Reading a nanobody interface through its mutations

An arginine, long and positively charged, stands out from a strand of the target, a bacterial DUF5615 domain-containing protein. The binder is a nanobody whose CDR3 loop lies along that strand. All structures and binding effects here are inferred by computation, and none has been observed in an experiment.

Target sequence: MRILLDEDIPIRFRLHFQKEVNVETVEYRGWKGLKNGALLYAAQEHFDVLVTMDNNIPDQQPLQRFKLSVVILRAPSKRLEDLLKLMPELESILSGLQVGQAVRIYPPE

Starting nanobody: DVQLVESGGGLVQPGGSLRLSCAASGDVSRIIETGWYRQAPGKQRELVATITSGGTLKYADSVKGRFTISRDNAKNTVYLQMNSLRPEDTAVYYCNAEAPLTRYVNVLYWGQGTLVTVSS

In silico complex, binder last:
């Protein structure tokens, strides 16, 4: 499974995955600043899942037309410690994601 | 899973009315919110109206007073009554639904869309 972290995710978040997954960042790919449609179009050929904090992506984009899934992290801040609280749920759903599916993950608190 | 099918689109003159239907099937008891979105040519998809399982309604400012969202639980169908239609209401209209997958994870489902054209 190939995971792309959107530019609004702290780079160090990549280092905390417990499962055997391939994780890259938008910054490493050189895709920083791409608009959501362009990002999804580029990512679908190389990745299975986009992880982002942008809650508007599923409202703005017809995700059924893309070959990847989108996970939206609804953390209270962009700080790494807040995002890591969502990691157990994120990892628990990865194997069950369907192509073109969008999910929102909320903090356990 | 949940499947959504929109219907009721078509061609209508300015000032006219249409009623869109969003029929849900599958695991429909999980749905906590259903909504209508629209996408005009060359524009991003935008919210039109939503209704929660508890009956809370929300409308975009551009449609308030003209559009009404409602739900028939016996038919598992959400409606969008569109009155006083204008050419700028021309768009593909999409239904969506949000339902829990786990305690902390919700899944979004989308229909395929129905075209509404408002033209003289």
């Amino acid at each position: 499974m190939r995971i792309l972290l959107d530019e609004d995710i702290p780079i160090r978040f990549r280092l905390h995955f417990q499962k055997e997954v391939n994780v890259e960042t938008v910054e490493y790919r050189g895709w920083k600043g791409l608009k959501n449609g362009a990002l999804l179009y580029a990512a679908q050929e190389h990745f299975d899942v986009l992880v982002t904090m942008d809650n508007n992506i599923p409202d703005q984009q017809p995700l059924q037309r893309f070959k990847l899934s989108v996970v939206i992290l609804r953390a209270p801040s962009k700080r790494l410690e807040d995002l890591l609280k969502l990691m157990p749920e994120l990892e628990s759903i990865l194997s069950g994601l369907q192509v073109g599916q969008a999910v929102r993950i909320y903090p356990p608190e | 899973d949940v499947q959504l099918v929109e219907s009721g689109g078509g061609l209508v003159q300015p000032g006219g009315s249409l009623r869109l239907s969003c029929a849900a099937s599958g695991d429909v008891s999980r749905i906590i919110e259903t909504g209508w979105y629209r996408q005009a040519p060359g524009k991003q998809r935008e919210l039109v109206a939503t209704i929660t399982s508890g009956g809370t309604l929300k409308y975009a400012d551009s449609v308030k007073g003209r559009f009404t969202i409602s739900r028939d639980n016996a038919k598992n169908t959400v409606y969008l009554q569109m009155n006083s239609l204008r050419p700028e209401d021309t768009a593909v209209y999409y239904c969506n639904a949000e339902a829990p997958l786990t305690r902390y994870v919700n899944v979004l489902y989308w229909g395929q869309g129905t075209l509404v054209t408002v033209s003289s």

Residues are numbered sequentially along each chain, without an antibody numbering scheme. In the starting model, binder residues 104, 106 and 108 make backbone hydrogen bonds with the target's Tyr106, Arg104 and Ala102, respectively. Binder Glu98 forms a salt bridge with that arginine, Arg104, while the nanobody framework rests against the target's Asp59 and Gln60. Each variant mutates the best design so far and is compared with it.

What does Leu108Asp do in CDR3? The variant is predicted to bind worse and is set aside. The leucine lies against the target's Pro58, Ala102 and Arg104, whereas the aspartate variant cannot be placed reliably. A short, charged side chain is probably a poor substitute on this partly nonpolar surface.

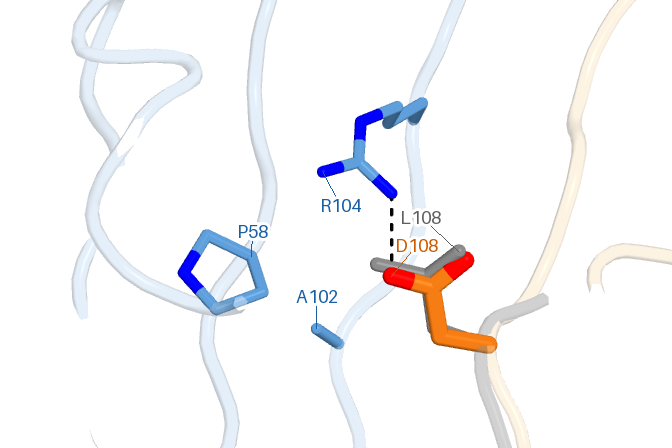
Leu108Asp beside target Pro58, Ala102 and Arg104, with the old side chain gray, the new one orange and target residues blue. In every panel, a dashed line is a polar contact in that particular model; some don't hold up in repeat predictions, and the text doesn't count them.

How does the neighboring mutation Val107Tyr fare? Predicted binding is weaker, so valine stays. It touches the target's Gln101 and Val103, and with tyrosine no dependable binding geometry emerges. The ring may be too large for the space beside the strand.

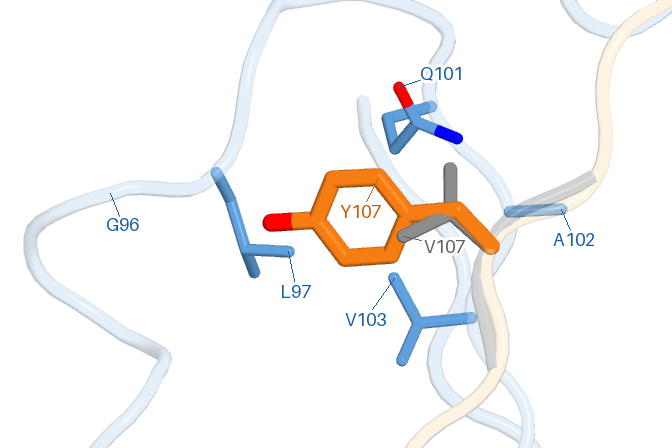
Val107Tyr near target Gln101, Ala102 and Val103.

What follows from Tyr104Leu? This variant is predicted to bind better and becomes the best design so far. Leucine keeps the tyrosine's packing against target Glu89 and Pro108 and its backbone bond to target Tyr106, but gives up a hydrogen bond to the Pro108 backbone. That bond is evidently dispensable, and a compact nonpolar group may fit better beside the proline.

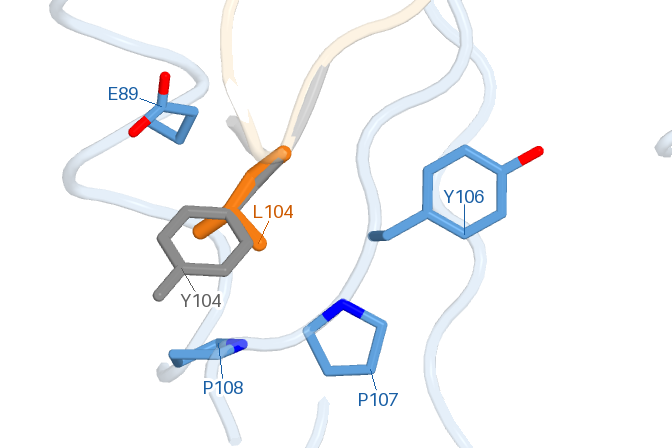
Tyr104Leu with target Glu89, Tyr106 and Pro108.

What about Val105Phe, one residue along? It is predicted to bind far worse and is dropped. Valine nestles among the target's Glu89, Ile93, Val103 and Ile105, while the phenylalanine variant has no convincing modelled complex. This mostly hydrophobic hollow probably cannot hold an aromatic ring.

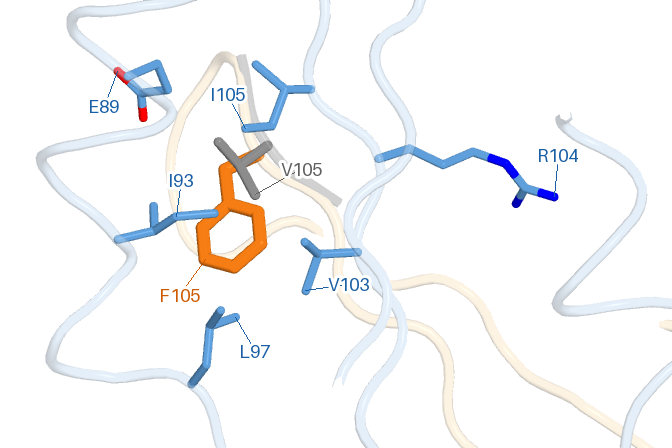
Val105Phe among target Glu89, Ile93, Val103 and Ile105.

How does Val105Leu compare with the valine design? The variant is predicted to bind more weakly, and valine remains. Leucine still meets target Ile93, Val103 and Ile105 but loses Glu89. Shape seems to matter as well as hydrophobicity: valine branches close to the backbone, which suits an extended strand, while leucine carries its bulk farther out.

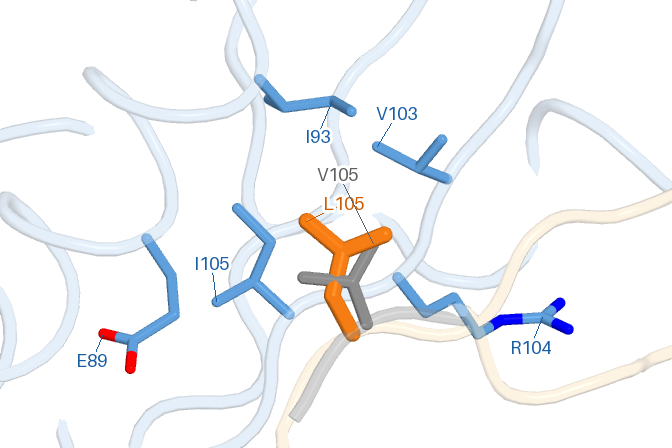
Val105Leu with target Glu89, Ile93, Val103 and Ile105.

What happens with Leu104Lys? It is predicted to bind worse, so leucine is kept. Lysine retains the packing on target Glu89 and Pro108 and the backbone bond to target Tyr106, so the contacts leave the difference unexplained. No salt bridge to Glu89 appears that might repay the cost of partly burying a charge.

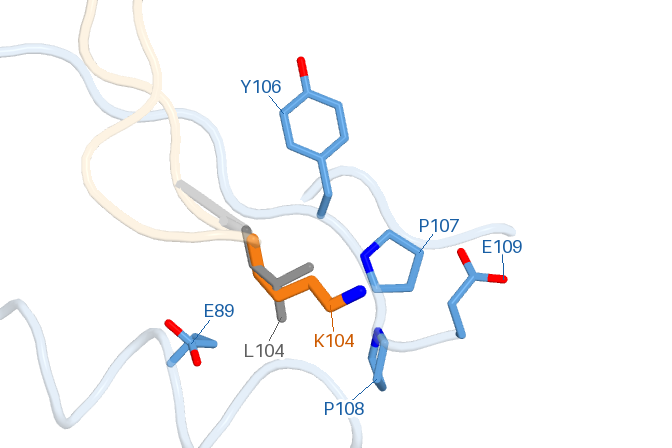
Leu104Lys near target Glu89, Pro108 and Glu109.

What does Leu108Asp do now that binder position 104 is leucine? It is again predicted to bind worse and is discarded. Aspartate keeps the backbone bond to target Ala102 and forms a salt bridge with Arg104, but binder Glu98 loses its own bridge to that arginine. The leucine's packing also goes, and the new charge sits near the target's negative Asp59. New hydrogen bonds from binder Asp1 and Arg45 apparently do not compensate.

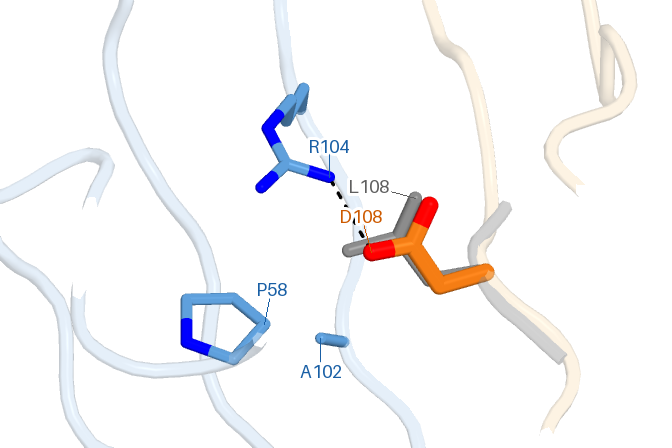
Leu108Asp with target Pro58, Ala102 and Arg104.

What is the effect of Asn106Asp? This variant is predicted to bind more weakly and is not kept. Both residues bond through the backbone to target Arg104 and lean on target Tyr106, and binder Asp1 even gains a hydrogen bond to target Gln98. These contacts do not account for the loss, though the added charge notably finds no salt bridge.

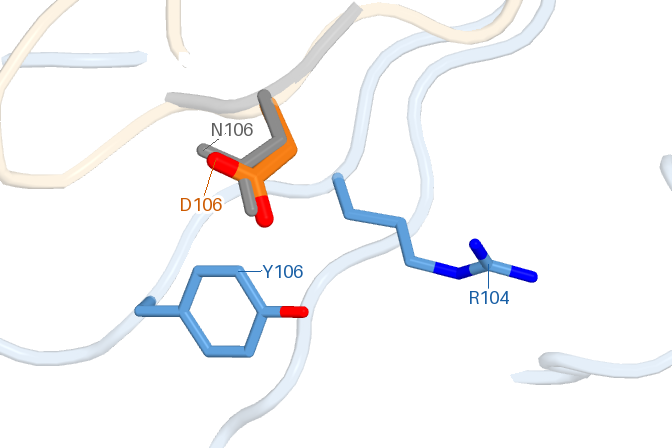
Asn106Asp beside target Arg104 and Tyr106.

How does the design respond to Val107Ala? It is predicted to bind about as well as before, and valine is retained. Alanine only grazes target Gln101, Ala102 and Val103, so valine's fuller packing seems to contribute little. Together with the tyrosine variant, this suggests a position that accepts small side chains but not bulky ones.

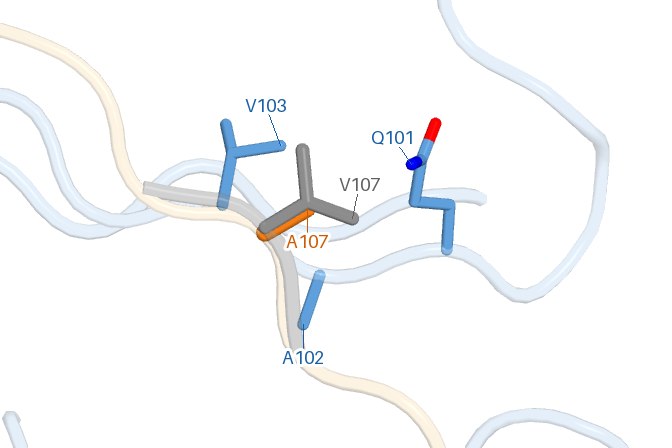
Val107Ala with target Gln101, Ala102 and Val103.

What comes of Leu108Ile? Predicted binding is essentially unchanged, and leucine stays. Isoleucine covers the same target residues, Pro58, Ala102 and Arg104, and preserves the backbone bond to Ala102. Nonpolar character appears to count for more here than the exact branching.

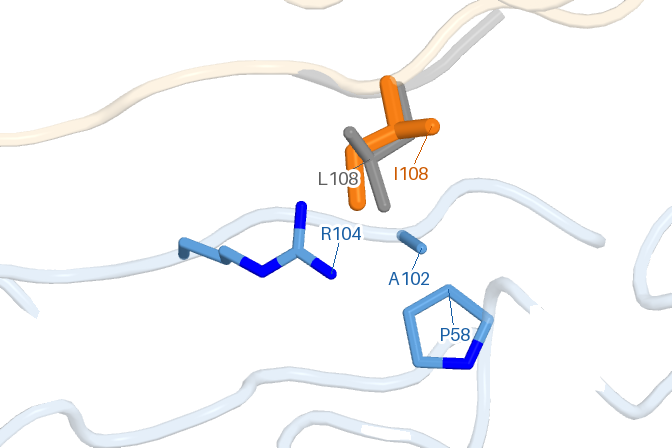
Leu108Ile against target Pro58, Ala102 and Arg104.

Where does Leu104Trp lead? The variant is predicted to bind worse and is set aside. Tryptophan reaches the same target Glu89 and Pro108 and keeps the backbone bond to target Tyr106, so its size gains no new partner. The cause is uncertain, but leucine now outperforms both aromatic residues and lysine, suggesting a preference for a modest aliphatic group.

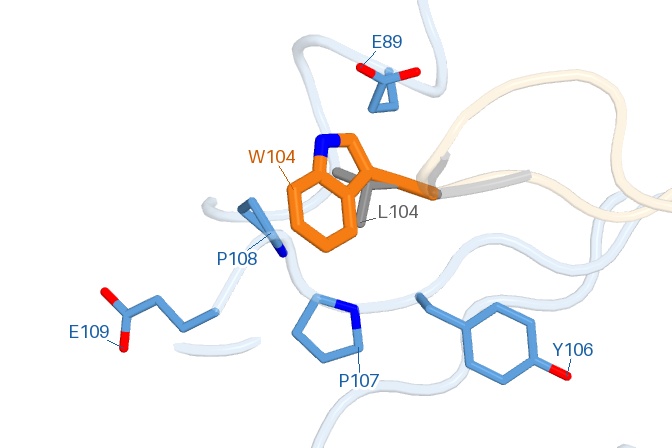
Leu104Trp near target Glu89, Tyr106 and Pro108.

What does Asn106Gly change? This variant is predicted to bind more tightly and is carried forward. Glycine gives up the asparagine's packing on target Tyr106 while keeping the backbone bond to target Arg104. Removing the side chain may relieve crowding between those residues, or let the loop adopt a more comfortable conformation.

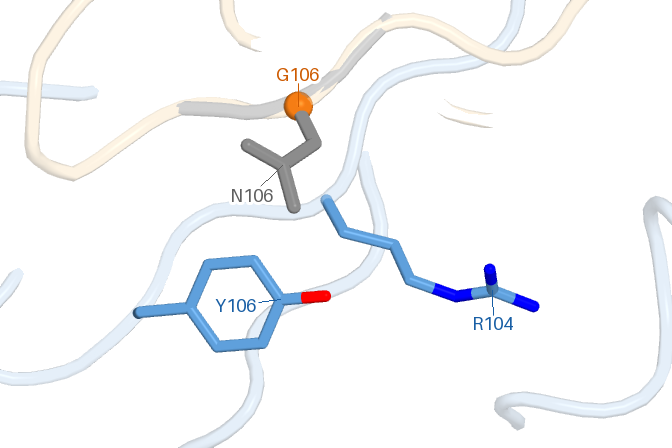
Asn106Gly beside target Arg104 and Tyr106.

How does Thr102Gly, earlier in CDR3, turn out? It is predicted to bind worse, so threonine remains. The hydrogen bond from threonine to target Glu89 disappears, and glycine makes no lasting contact. Binder Val105 and Val107 also lose touch with target Val103, which hints that the threonine helps position the loop.

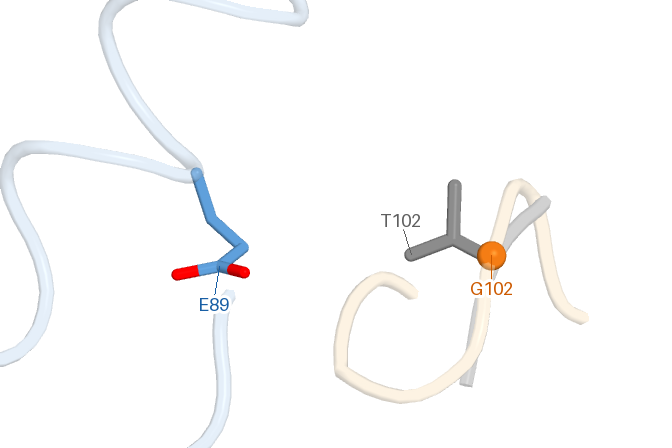
Thr102Gly with target Glu89.

What does Val105Leu do alongside the binder's new Gly106? It is predicted to bind far worse and is rejected. Leucine again holds target Ile93, Val103 and Ile105 but loses Glu89. This time binder Thr102 also loses its bond to Glu89, and binder Val107 parts from Val103, as though the longer side chain displaces its neighbors.

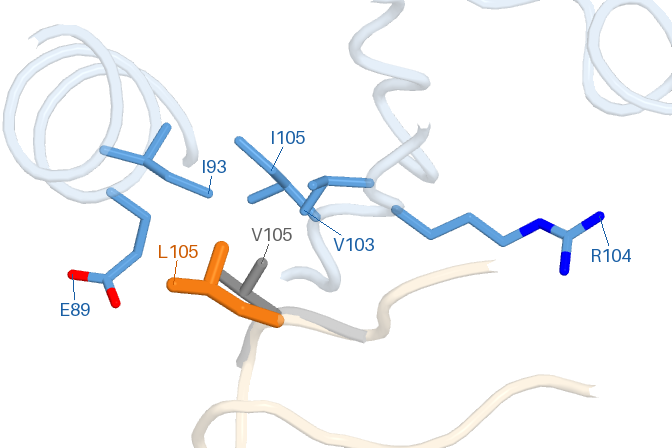
Val105Leu among target Glu89, Ile93, Val103 and Ile105.

What is the result of Pro100Arg in CDR3? The variant is predicted to bind better and becomes the best design so far. Neither residue touches the target consistently. Elsewhere, binder Arg45 trades packing on target Asp59 for hydrogen bonds to the backbone of Pro58 and Asp59, and binder Val105 leaves target Val103. The benefit is presumably indirect, perhaps because removing the rigid proline lets the loop and framework settle differently.

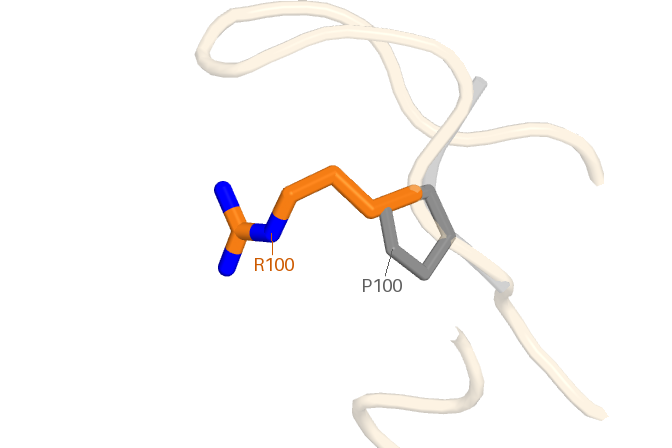
Pro100Arg, with no target residue close enough to be drawn.

How does Glu98Pro, near the base of CDR3, affect the design? It is predicted to bind far more weakly and is dropped. By this stage the glutamate both pairs with target Arg104 and packs against and hydrogen-bonds to target Tyr106, and proline does none of this. Binder Arg45 also loses its backbone bonds, and binder Leu108 its contact with Arg104. The glutamate probably anchors this region, and proline may distort the backbone too.

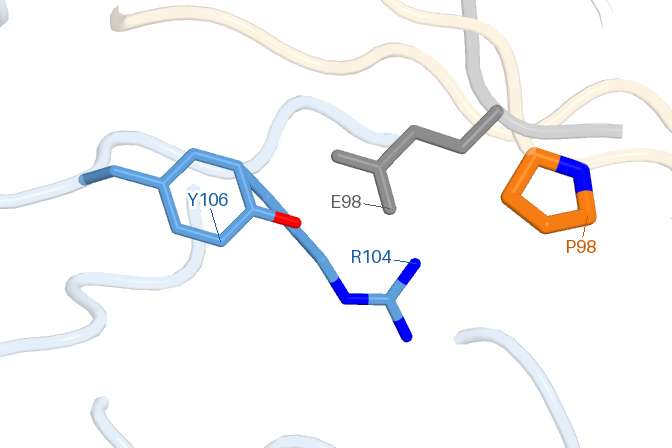
Glu98Pro with target Arg104 and Tyr106.

And Glu98Trp at the same position? This variant is predicted to bind worse, so glutamate stays. Tryptophan spreads over target Pro58, Ile72, Ala102, Val103 and Arg104 and hydrogen-bonds to Asp59, while binder Glu33 takes over the salt bridge. Yet the position's links to target Tyr106 vanish, along with binder Arg45's backbone bonds and Leu108's packing on Arg104. Broader contact apparently cannot replace that polar network.

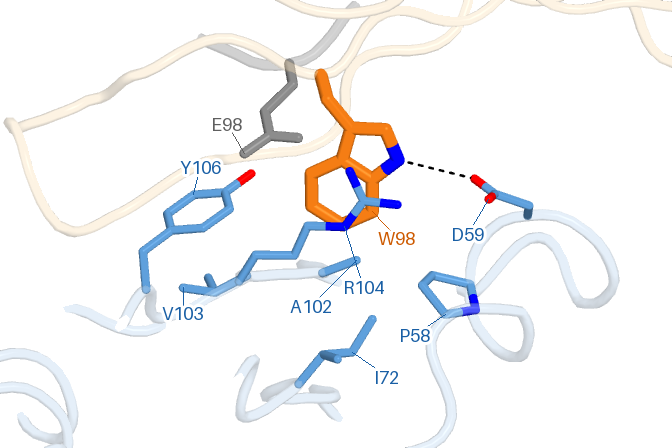
Glu98Trp among target Pro58, Asp59, Ile72, Arg104 and Tyr106.

What does Val105Leu do with Arg100 in the binder? It is predicted to bind more weakly, and valine is kept. Here valine touches target Glu89 and Ile93, whereas leucine touches Ile93 and Val103, and binder Glu98 stops packing on target Tyr106. Leucine has lost Glu89 in every background, which supports a mismatch in shape.

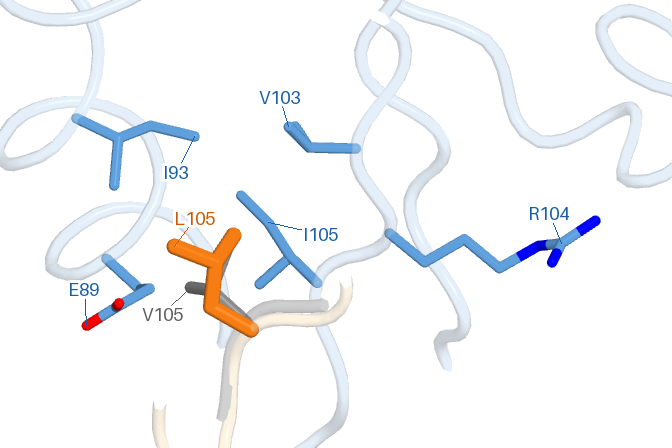
Val105Leu near target Glu89, Ile93 and Val103.

What happens with Gly106Gln? The variant is predicted to bind far worse, and glycine remains. Glutamine keeps the backbone bond to target Arg104 and adds packing on target Tyr106, but binder Glu98 loses its hydrogen bond to that tyrosine and binder Arg45 loses its backbone bonds. Like asparagine and aspartate, glutamine may crowd a spot better left open.

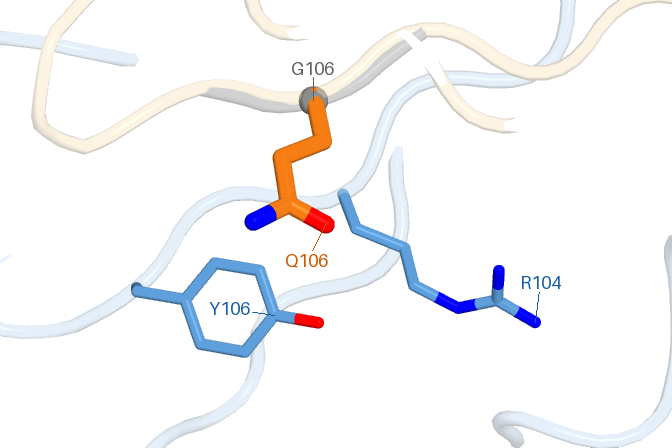
Gly106Gln beside target Arg104 and Tyr106.

The overall best design is Pro100Arg/Tyr104Leu/Asn106Gly. It is predicted to bind far better than the starting nanobody, and its interface is modelled with confidence.

Final nanobody: DVQLVESGGGLVQPGGSLRLSCAASGDVSRIIETGWYRQAPGKQRELVATITSGGTLKYADSVKGRFTISRDNAKNTVYLQMNSLRPEDTAVYYCNAEARLTRLVGVLYWGQGTLVTVSS

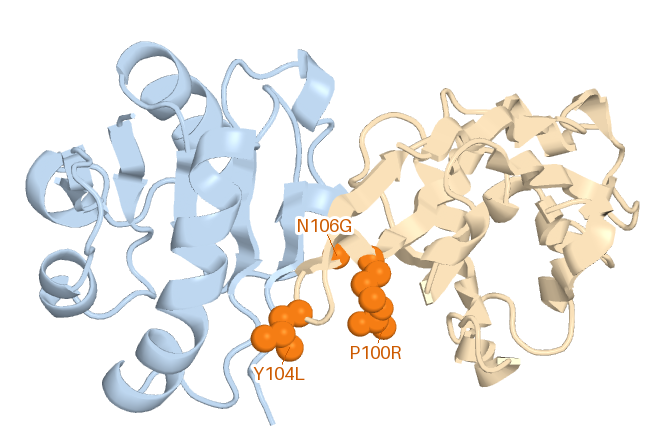
The whole final complex, with the target pale blue, the binder pale orange and the side chains that differ from the start as orange spheres.

For this target, the predictions favor a CDR3 that pairs with the exposed strand through the backbone of binder positions 104, 106 and 108. Along it, they favor leucine at 104 beside target Pro108, valine at 105 against target Glu89 and Ile93, glycine at 106, valine or alanine at 107, and leucine or isoleucine at 108 over target Pro58 and Ala102. Binder Glu98 supplies the charge for target Arg104 and a hydrogen bond to target Tyr106, while framework Tyr37, Arg45 and Trp110 hold the target loop around Asp59. Threonine is preferred to glycine at binder position 102, and arginine to proline at 100, although neither touches the target steadily in the final model.

The predictions disfavor aromatic rings at binder positions 104, 105 and 107, leucine at 105, lysine at 104, aspartate at 108, the polar side chains tried at 106, and proline or tryptophan in place of Glu98. Throughout, they favor side chains modest enough to leave the backbone pairing and the glutamate's network undisturbed.